# Side-chain edits in a minibinder against a bacterial Mrr domain

The target was a bacterial type IV restriction endonuclease Mrr domain-containing protein, and the binder was a helical protein of 76 residues.

Target sequence: MRLLHGHRFDLSTEKHLQEDVESAFKKAGVTFEREKRISPKDILDFLIAGGVAVECKMRNKARKVDIFKQISRYAESPDVTAIVLASNIVMGLPSEINGKPVYAASLSRGWI

Starting binder: SEEMYEEIRSLVQQGAEAIKKKDIKKLEETLKRFQEIEEEVEELIEEGLHEFNQIYIVVVAMIAPLATALRQLRAQ

In the starting design, binder helix 3 lay across a largely hydrophobic surface, touching the target's helical residues Val21, Ala24, Phe25 and Trp111 and its strand residues Val52, Tyr103 and Ala105. Binder helix 1 met target Lys27, Ala28 and Val30 at one edge.

All structures were predicted, and each effect reported here rests on a computed interface score rather than a measurement. Every variant was compared with the template, the best design up to that point. Edits always refer to binder residues.

## Helix 1 and the target helix

Y5W/R71K improved the modelled interface. On helix 1, Trp5 kept the tyrosine's packing against target Lys27 and Ala28 and also reached Ala24, plausibly because the broader indole covers more of this helix face. On helix 3, Arg71 had grazed target Glu96, whereas Lys71 made no steady contact. Binder Gln54 gained a hydrogen bond to the target's Asp20 backbone but left Trp111. The tryptophan is the likelier contributor, although neither edit was tested alone. Both entered the template.

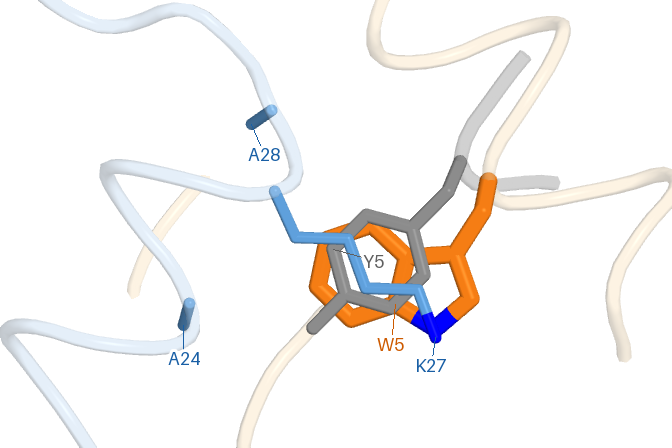
Y5W beside target Ala24, Lys27 and Ala28, with the old side chain in gray, the new one in orange and target residues in blue. The close-ups each come from a single predicted structure, whose polar contacts are dashed; some don't hold up in repeat predictions, and the text doesn't count them.

R9W/A61Y was strongly disfavored by the calculation. Arg9 on helix 1 had donated a hydrogen bond to the target's Lys27 backbone, while Trp9 merely rested on Ala28 and Gly29. In mid-helix 3, Ala61 had touched target Phe25, and Tyr61 extended to Val21, Val54, Val84 and Ala86 as well. Yet binder His50 lost its hydrogen bond to target Ser108, and binder Ala64 left target Val52, suggesting that the ring displaced the helix.

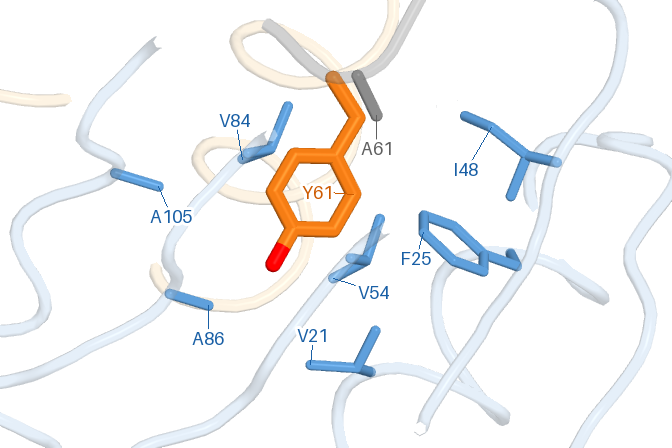
A61Y among target Val21, Phe25, Val54, Val84 and Ala86.

With R9Q/A64G, computed binding went down. Gln9 preserved the bond to the target's Lys27 backbone but no longer packed on that residue. On helix 3, Ala64 had sat against target Val52 and Tyr103, and Gly64 only brushed the latter. Glycine removes a packing methyl group and tends to destabilize helices, so either effect could have mattered.

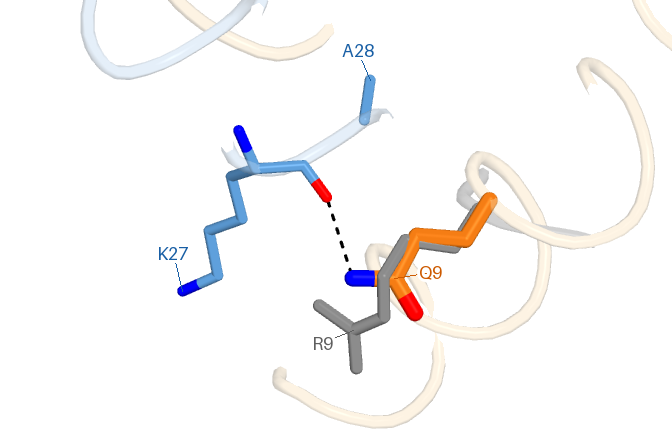
R9Q next to target Lys27 and Ala28.

R9E/Q54E left the score essentially unchanged, and the template was kept. Glu9 touched only target Ala28. Near the start of helix 3, Glu54 gave up the glutamine's bond to the target's Asp20 backbone and placed a negative charge near that aspartate. Possibly offsetting this, it added packing on target Trp111, while binder Asn53 bonded to the Ser108 backbone and binder Pro65 reached Ala49. The Arg9 hydrogen bond thus appeared dispensable, at least in this combination.

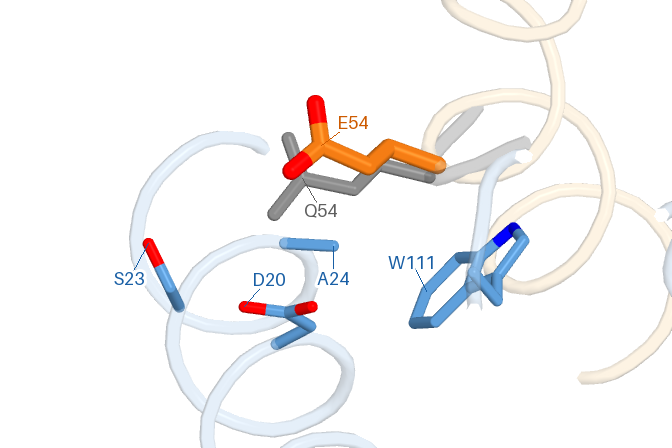
Q54E near target Asp20, Ala24 and Trp111.

R9H/A64R was predicted to weaken binding. Like glutamate, His9 retained only the contact with target Ala28. Arg64 abandoned the alanine's partners, target Val52 and Tyr103, for Ala82 and Pro101. A long, charged side chain probably could not occupy the space that had held a methyl group.

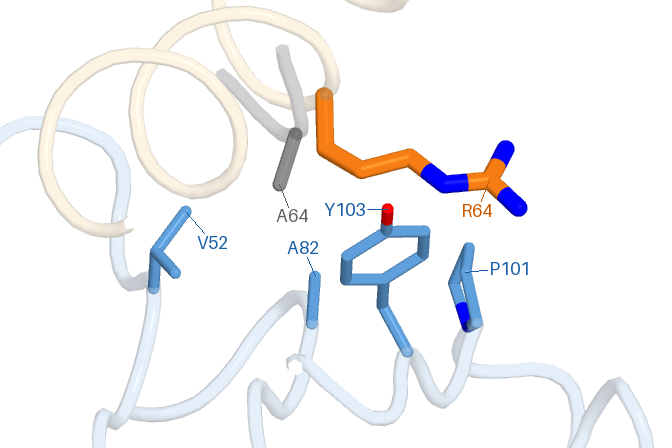
A64R with target Val52, Ala82, Pro101 and Tyr103.

The modelled interface deteriorated with R9S/V58P. Ser9 still bonded to the target's Lys27 backbone but supplied none of the arginine's packing. Pro58, within helix 3, touched target Ala24, Phe25 and Ala28 just as valine had, but binder Gln54 lost its hold on Asp20 and Ala24. Proline lacks a backbone NH and may have distorted the preceding turn.

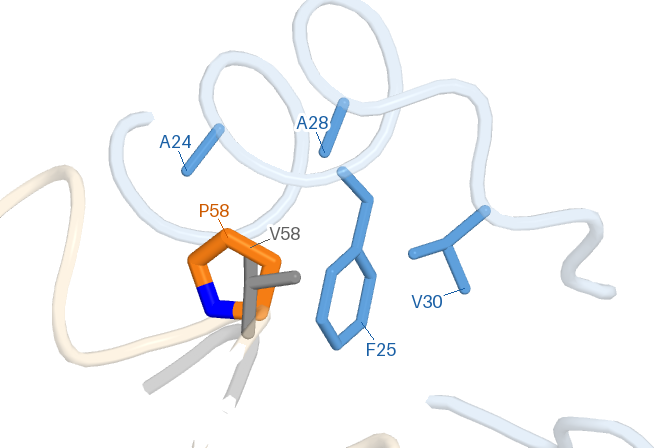
V58P facing target Ala24, Phe25 and Ala28.

## The middle of helix 3

V58Y/P65S was far inferior by the score. Binder Val58 had fitted against target Ala24, Phe25 and Ala28, and Pro65 against Val52. The variant could not be placed reliably on the target, so its contacts offered no explanation. Crowding by tyrosine and the loss of a nonpolar contact with serine are both possible.

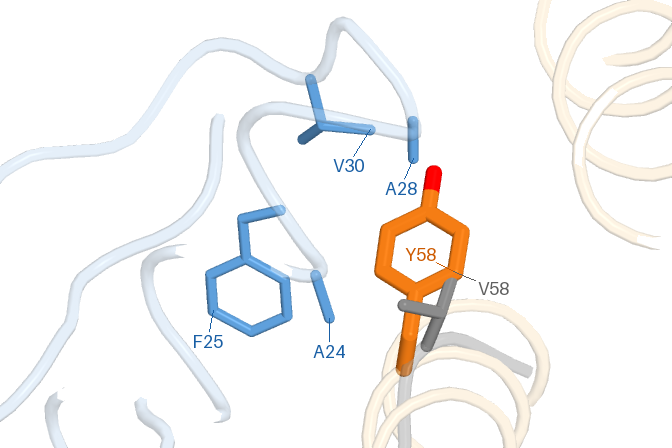
V58Y with target Ala24, Phe25, Ala28 and Val30.

The calculation disfavored E2Q/A64K. At the start of helix 1, neutral Gln2 lost the glutamate's salt bridge to target Lys27. Lys64 touched target Tyr103 but not Val52, which again suggested a poor fit for a long side chain. The links from binder His50 to target Ser108 and from binder Met62 to target Val30 also disappeared.

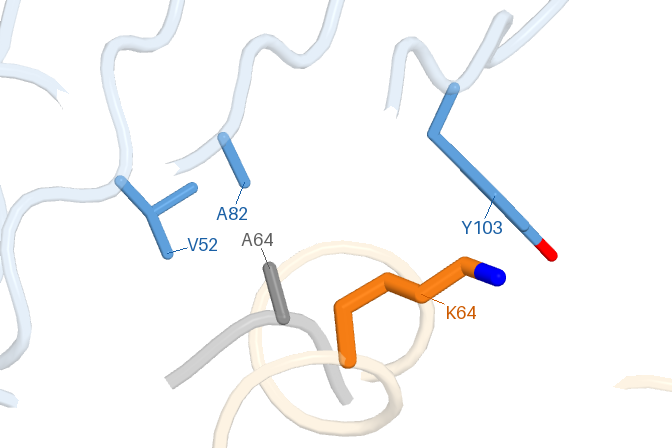
A64K near target Val52, Ala82 and Tyr103.

Computed binding fell sharply for N53F/A61W. Early in helix 3, Phe53 traded the asparagine's hydrogen bond to target Ser108 for packing on Leu17 and Leu107, while keeping Trp111. Trp61 reached past target Phe25 to Val21, Val54, Cys56, Val84 and Ala86. As with Tyr61, binder His50 and Ala64 lost their respective contacts with Ser108 and Val52. Deeper packing seemingly came at the expense of the fit along the helix.

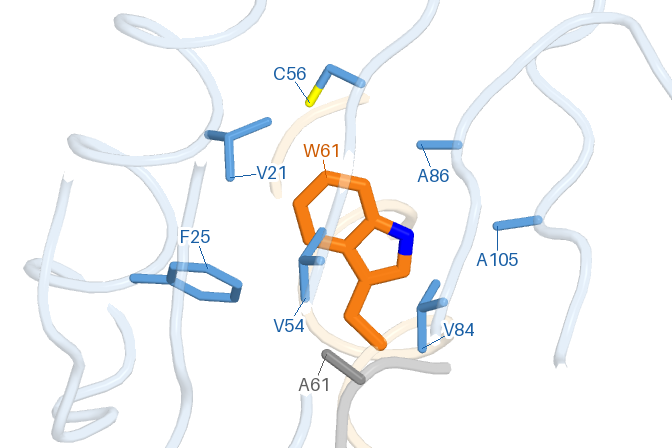
A61W among target Val21, Phe25, Val54, Cys56, Val84 and Ala86.

A64E/A67H was inferior to the template by the score. Glu64 hydrogen-bonded to target Tyr103 and packed on Ala82 and Pro101, but it too left Val52. One turn along, Ala67 had skimmed target Tyr103, and His67 found no stable partner. The new hydrogen bond may have been a poor exchange for close nonpolar packing.

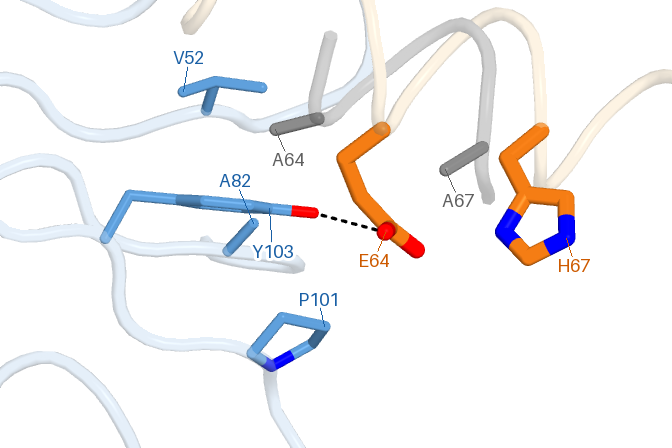
A64E and A67H beside target Val52, Ala82, Pro101 and Tyr103.

I57A/A61N was predicted to weaken binding greatly. Binder Ile57 had packed on target Val21, Ala86 and Trp111, whereas Ala57 made only glancing contact with Phe25 and Leu107. Asn61 placed a polar amide against target Phe25 and Val54, and binder His50 again lost Ser108. Removing hydrophobic bulk and burying a polar group could each have been costly.

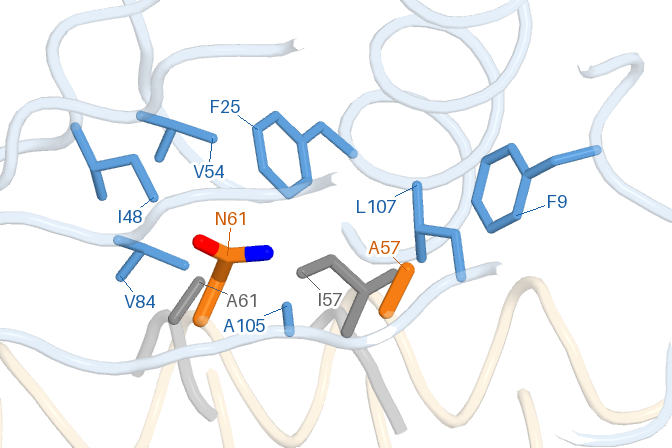
I57A and A61N with target Phe25, Val54, Val84 and Leu107.

## Helix 3 along the target strands

V60I/A67R made no clear difference to computed binding and was not carried forward. Ile60 added target Val84 to the valine's contact with Ala105, and Arg67 packed on Tyr103, which alanine had scarcely reached. Binder His50, meanwhile, left target Gly110. These positions seemed to accept extra length without profiting from it.

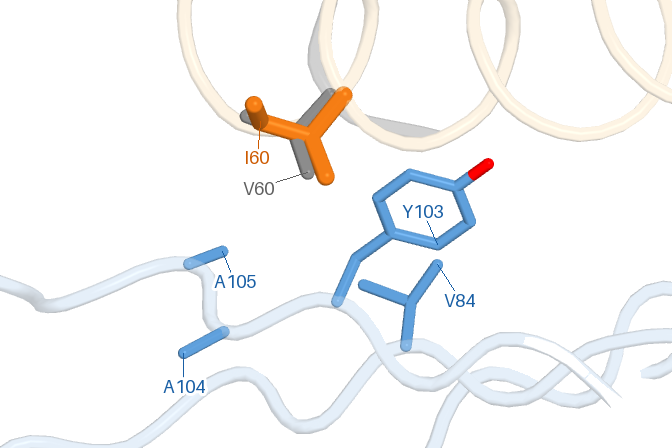
V60I over target Val84, Tyr103 and Ala105.

Y56K/T68V was predicted to strengthen binding. Binder Tyr56 had packed on target Ala105, and Lys56 instead donated a hydrogen bond to the Ser106 backbone, a suitable partner for a flexible side chain ending in an amine. Further down helix 3, Thr68 had lacked a steady contact, while nonpolar Val68 lightly touched target Thr81, Ala82 and Pro101. Binder Asn53 also gained a bond to the target's Ser108 backbone, and Pro65 reached Ala49. The edits' shares could not be separated, and both joined the template.

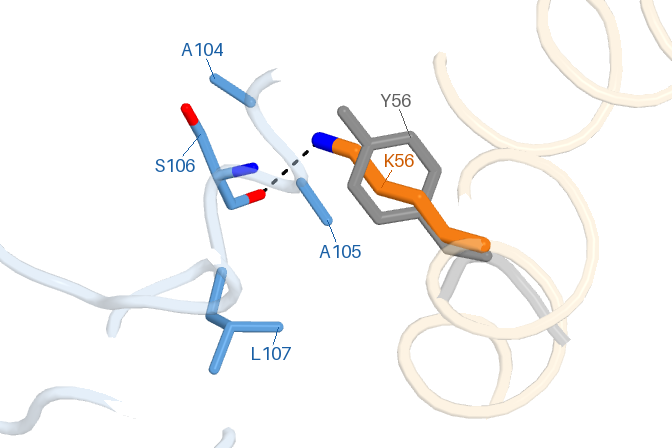
Y56K alongside target Ala104, Ala105, Ser106 and Leu107.

## The start of helix 3 and target Trp111

Q54F/V60F lowered computed binding. Phe54 packed on target Asp20 and Trp111 but lost the glutamine's backbone hydrogen bond and its contact with Ala24. Phe60 added target Tyr103 to Ala105, while binder Pro65 left Ala49. Since Glu54 had been tolerated without that bond, aromatic bulk at either position may have mattered more than the bond's loss.

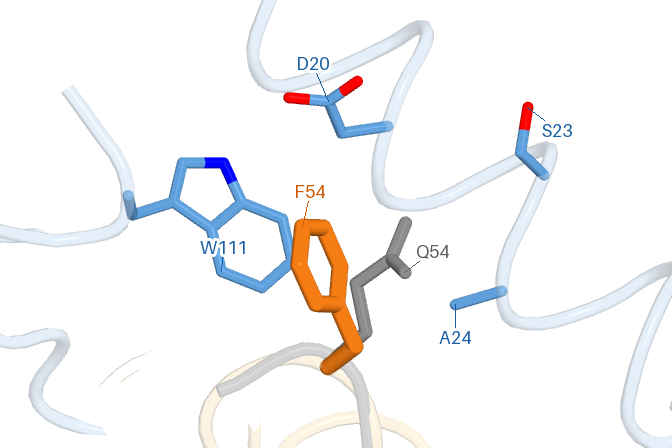
Q54F near target Asp20, Ala24 and Trp111.

The modelled interface deteriorated markedly with I8W/Q54F. On helix 1, Trp8 packed on target Ala28, which isoleucine had only grazed, but binder Val58 lost that same partner. Phe54 now lay on target Asp20 and Ala24, without the hydrogen bond or the Trp111 contact. The tryptophan may have crowded its neighbor, compounding a poor fit at position 54.

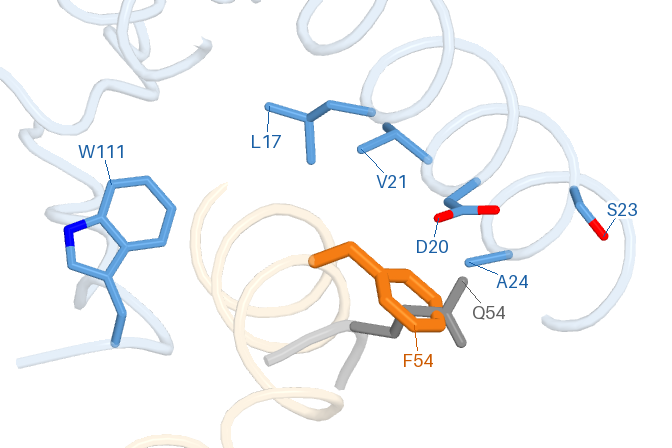
Q54F with target Asp20, Val21, Ala24 and Trp111.

N53S/M62I was disfavored by the calculation. Ser53 stayed against target Trp111 but lost the asparagine's hydrogen bonds to the side chain and backbone of Ser108, probably being too short. In mid-helix 3, Ile62 touched target Val30 as methionine had. Binder Val58 and Pro65 slipped from target Ala28 and Ala49, respectively, and a salt bridge that binder Lys71 made with target Glu96 in this template was lost.

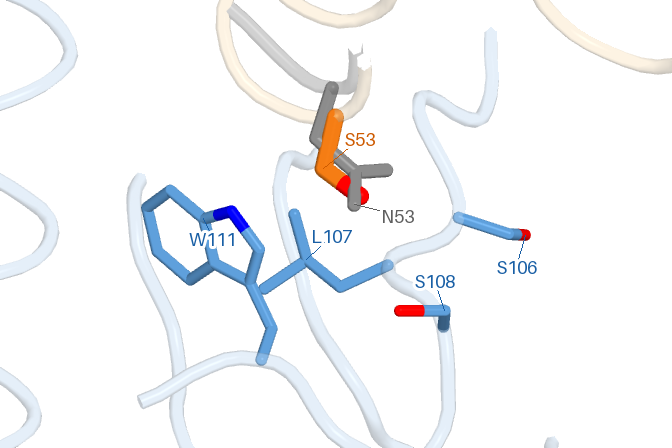
N53S beside target Ser106, Leu107, Ser108 and Trp111.

## The complete interface

The best design carried Y5W/Y56K/T68V/R71K. It was far superior to the start by the score, and its interface was predicted with confidence.

Final binder: SEEMWEEIRSLVQQGAEAIKKKDIKKLEETLKRFQEIEEEVEELIEEGLHEFNQIKIVVVAMIAPLAVALKQLRAQ

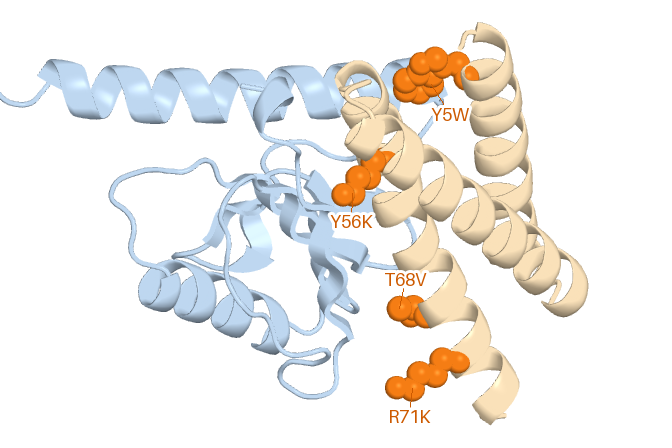
The final complex, with the target in pale blue, the binder in pale orange and side chains that differ from the start as orange spheres.

## What the target wants from a binder

Because edits came in pairs, preferences at single positions remain inferences. The predictions favored a closely seated helix 3 with moderate hydrophobic side chains: binder Ile57 against target Val21, Phe25, Leu107 and Trp111, Val58 against Ala24, Phe25 and Ala28, and valine or isoleucine at 60 over Ala105. They favored alanine at binder positions 61 and 64, facing target Phe25 and Val52/Tyr103, with Pro65 packing on Ile48, Ala49 and Val52.

Around this core, the favored design had polar side chains able to reach their partners: binder His50 and Asn53 to target Ser108, Gln54 to the Asp20 backbone, Lys56 to the Ser106 backbone and Lys71 to Glu96. On helix 1, the broad ring of Trp5 covered target Ala24, Lys27 and Ala28, while Arg9 appeared more replaceable.

The predictions argued against aromatic or polar residues at binder position 61, glycine or long charged residues at 64, proline or tyrosine at 58, alanine at 57, phenylalanine at 54 and loss of the amide at 53. Large side chains that reached more of the target were often disfavored when established contacts elsewhere gave way.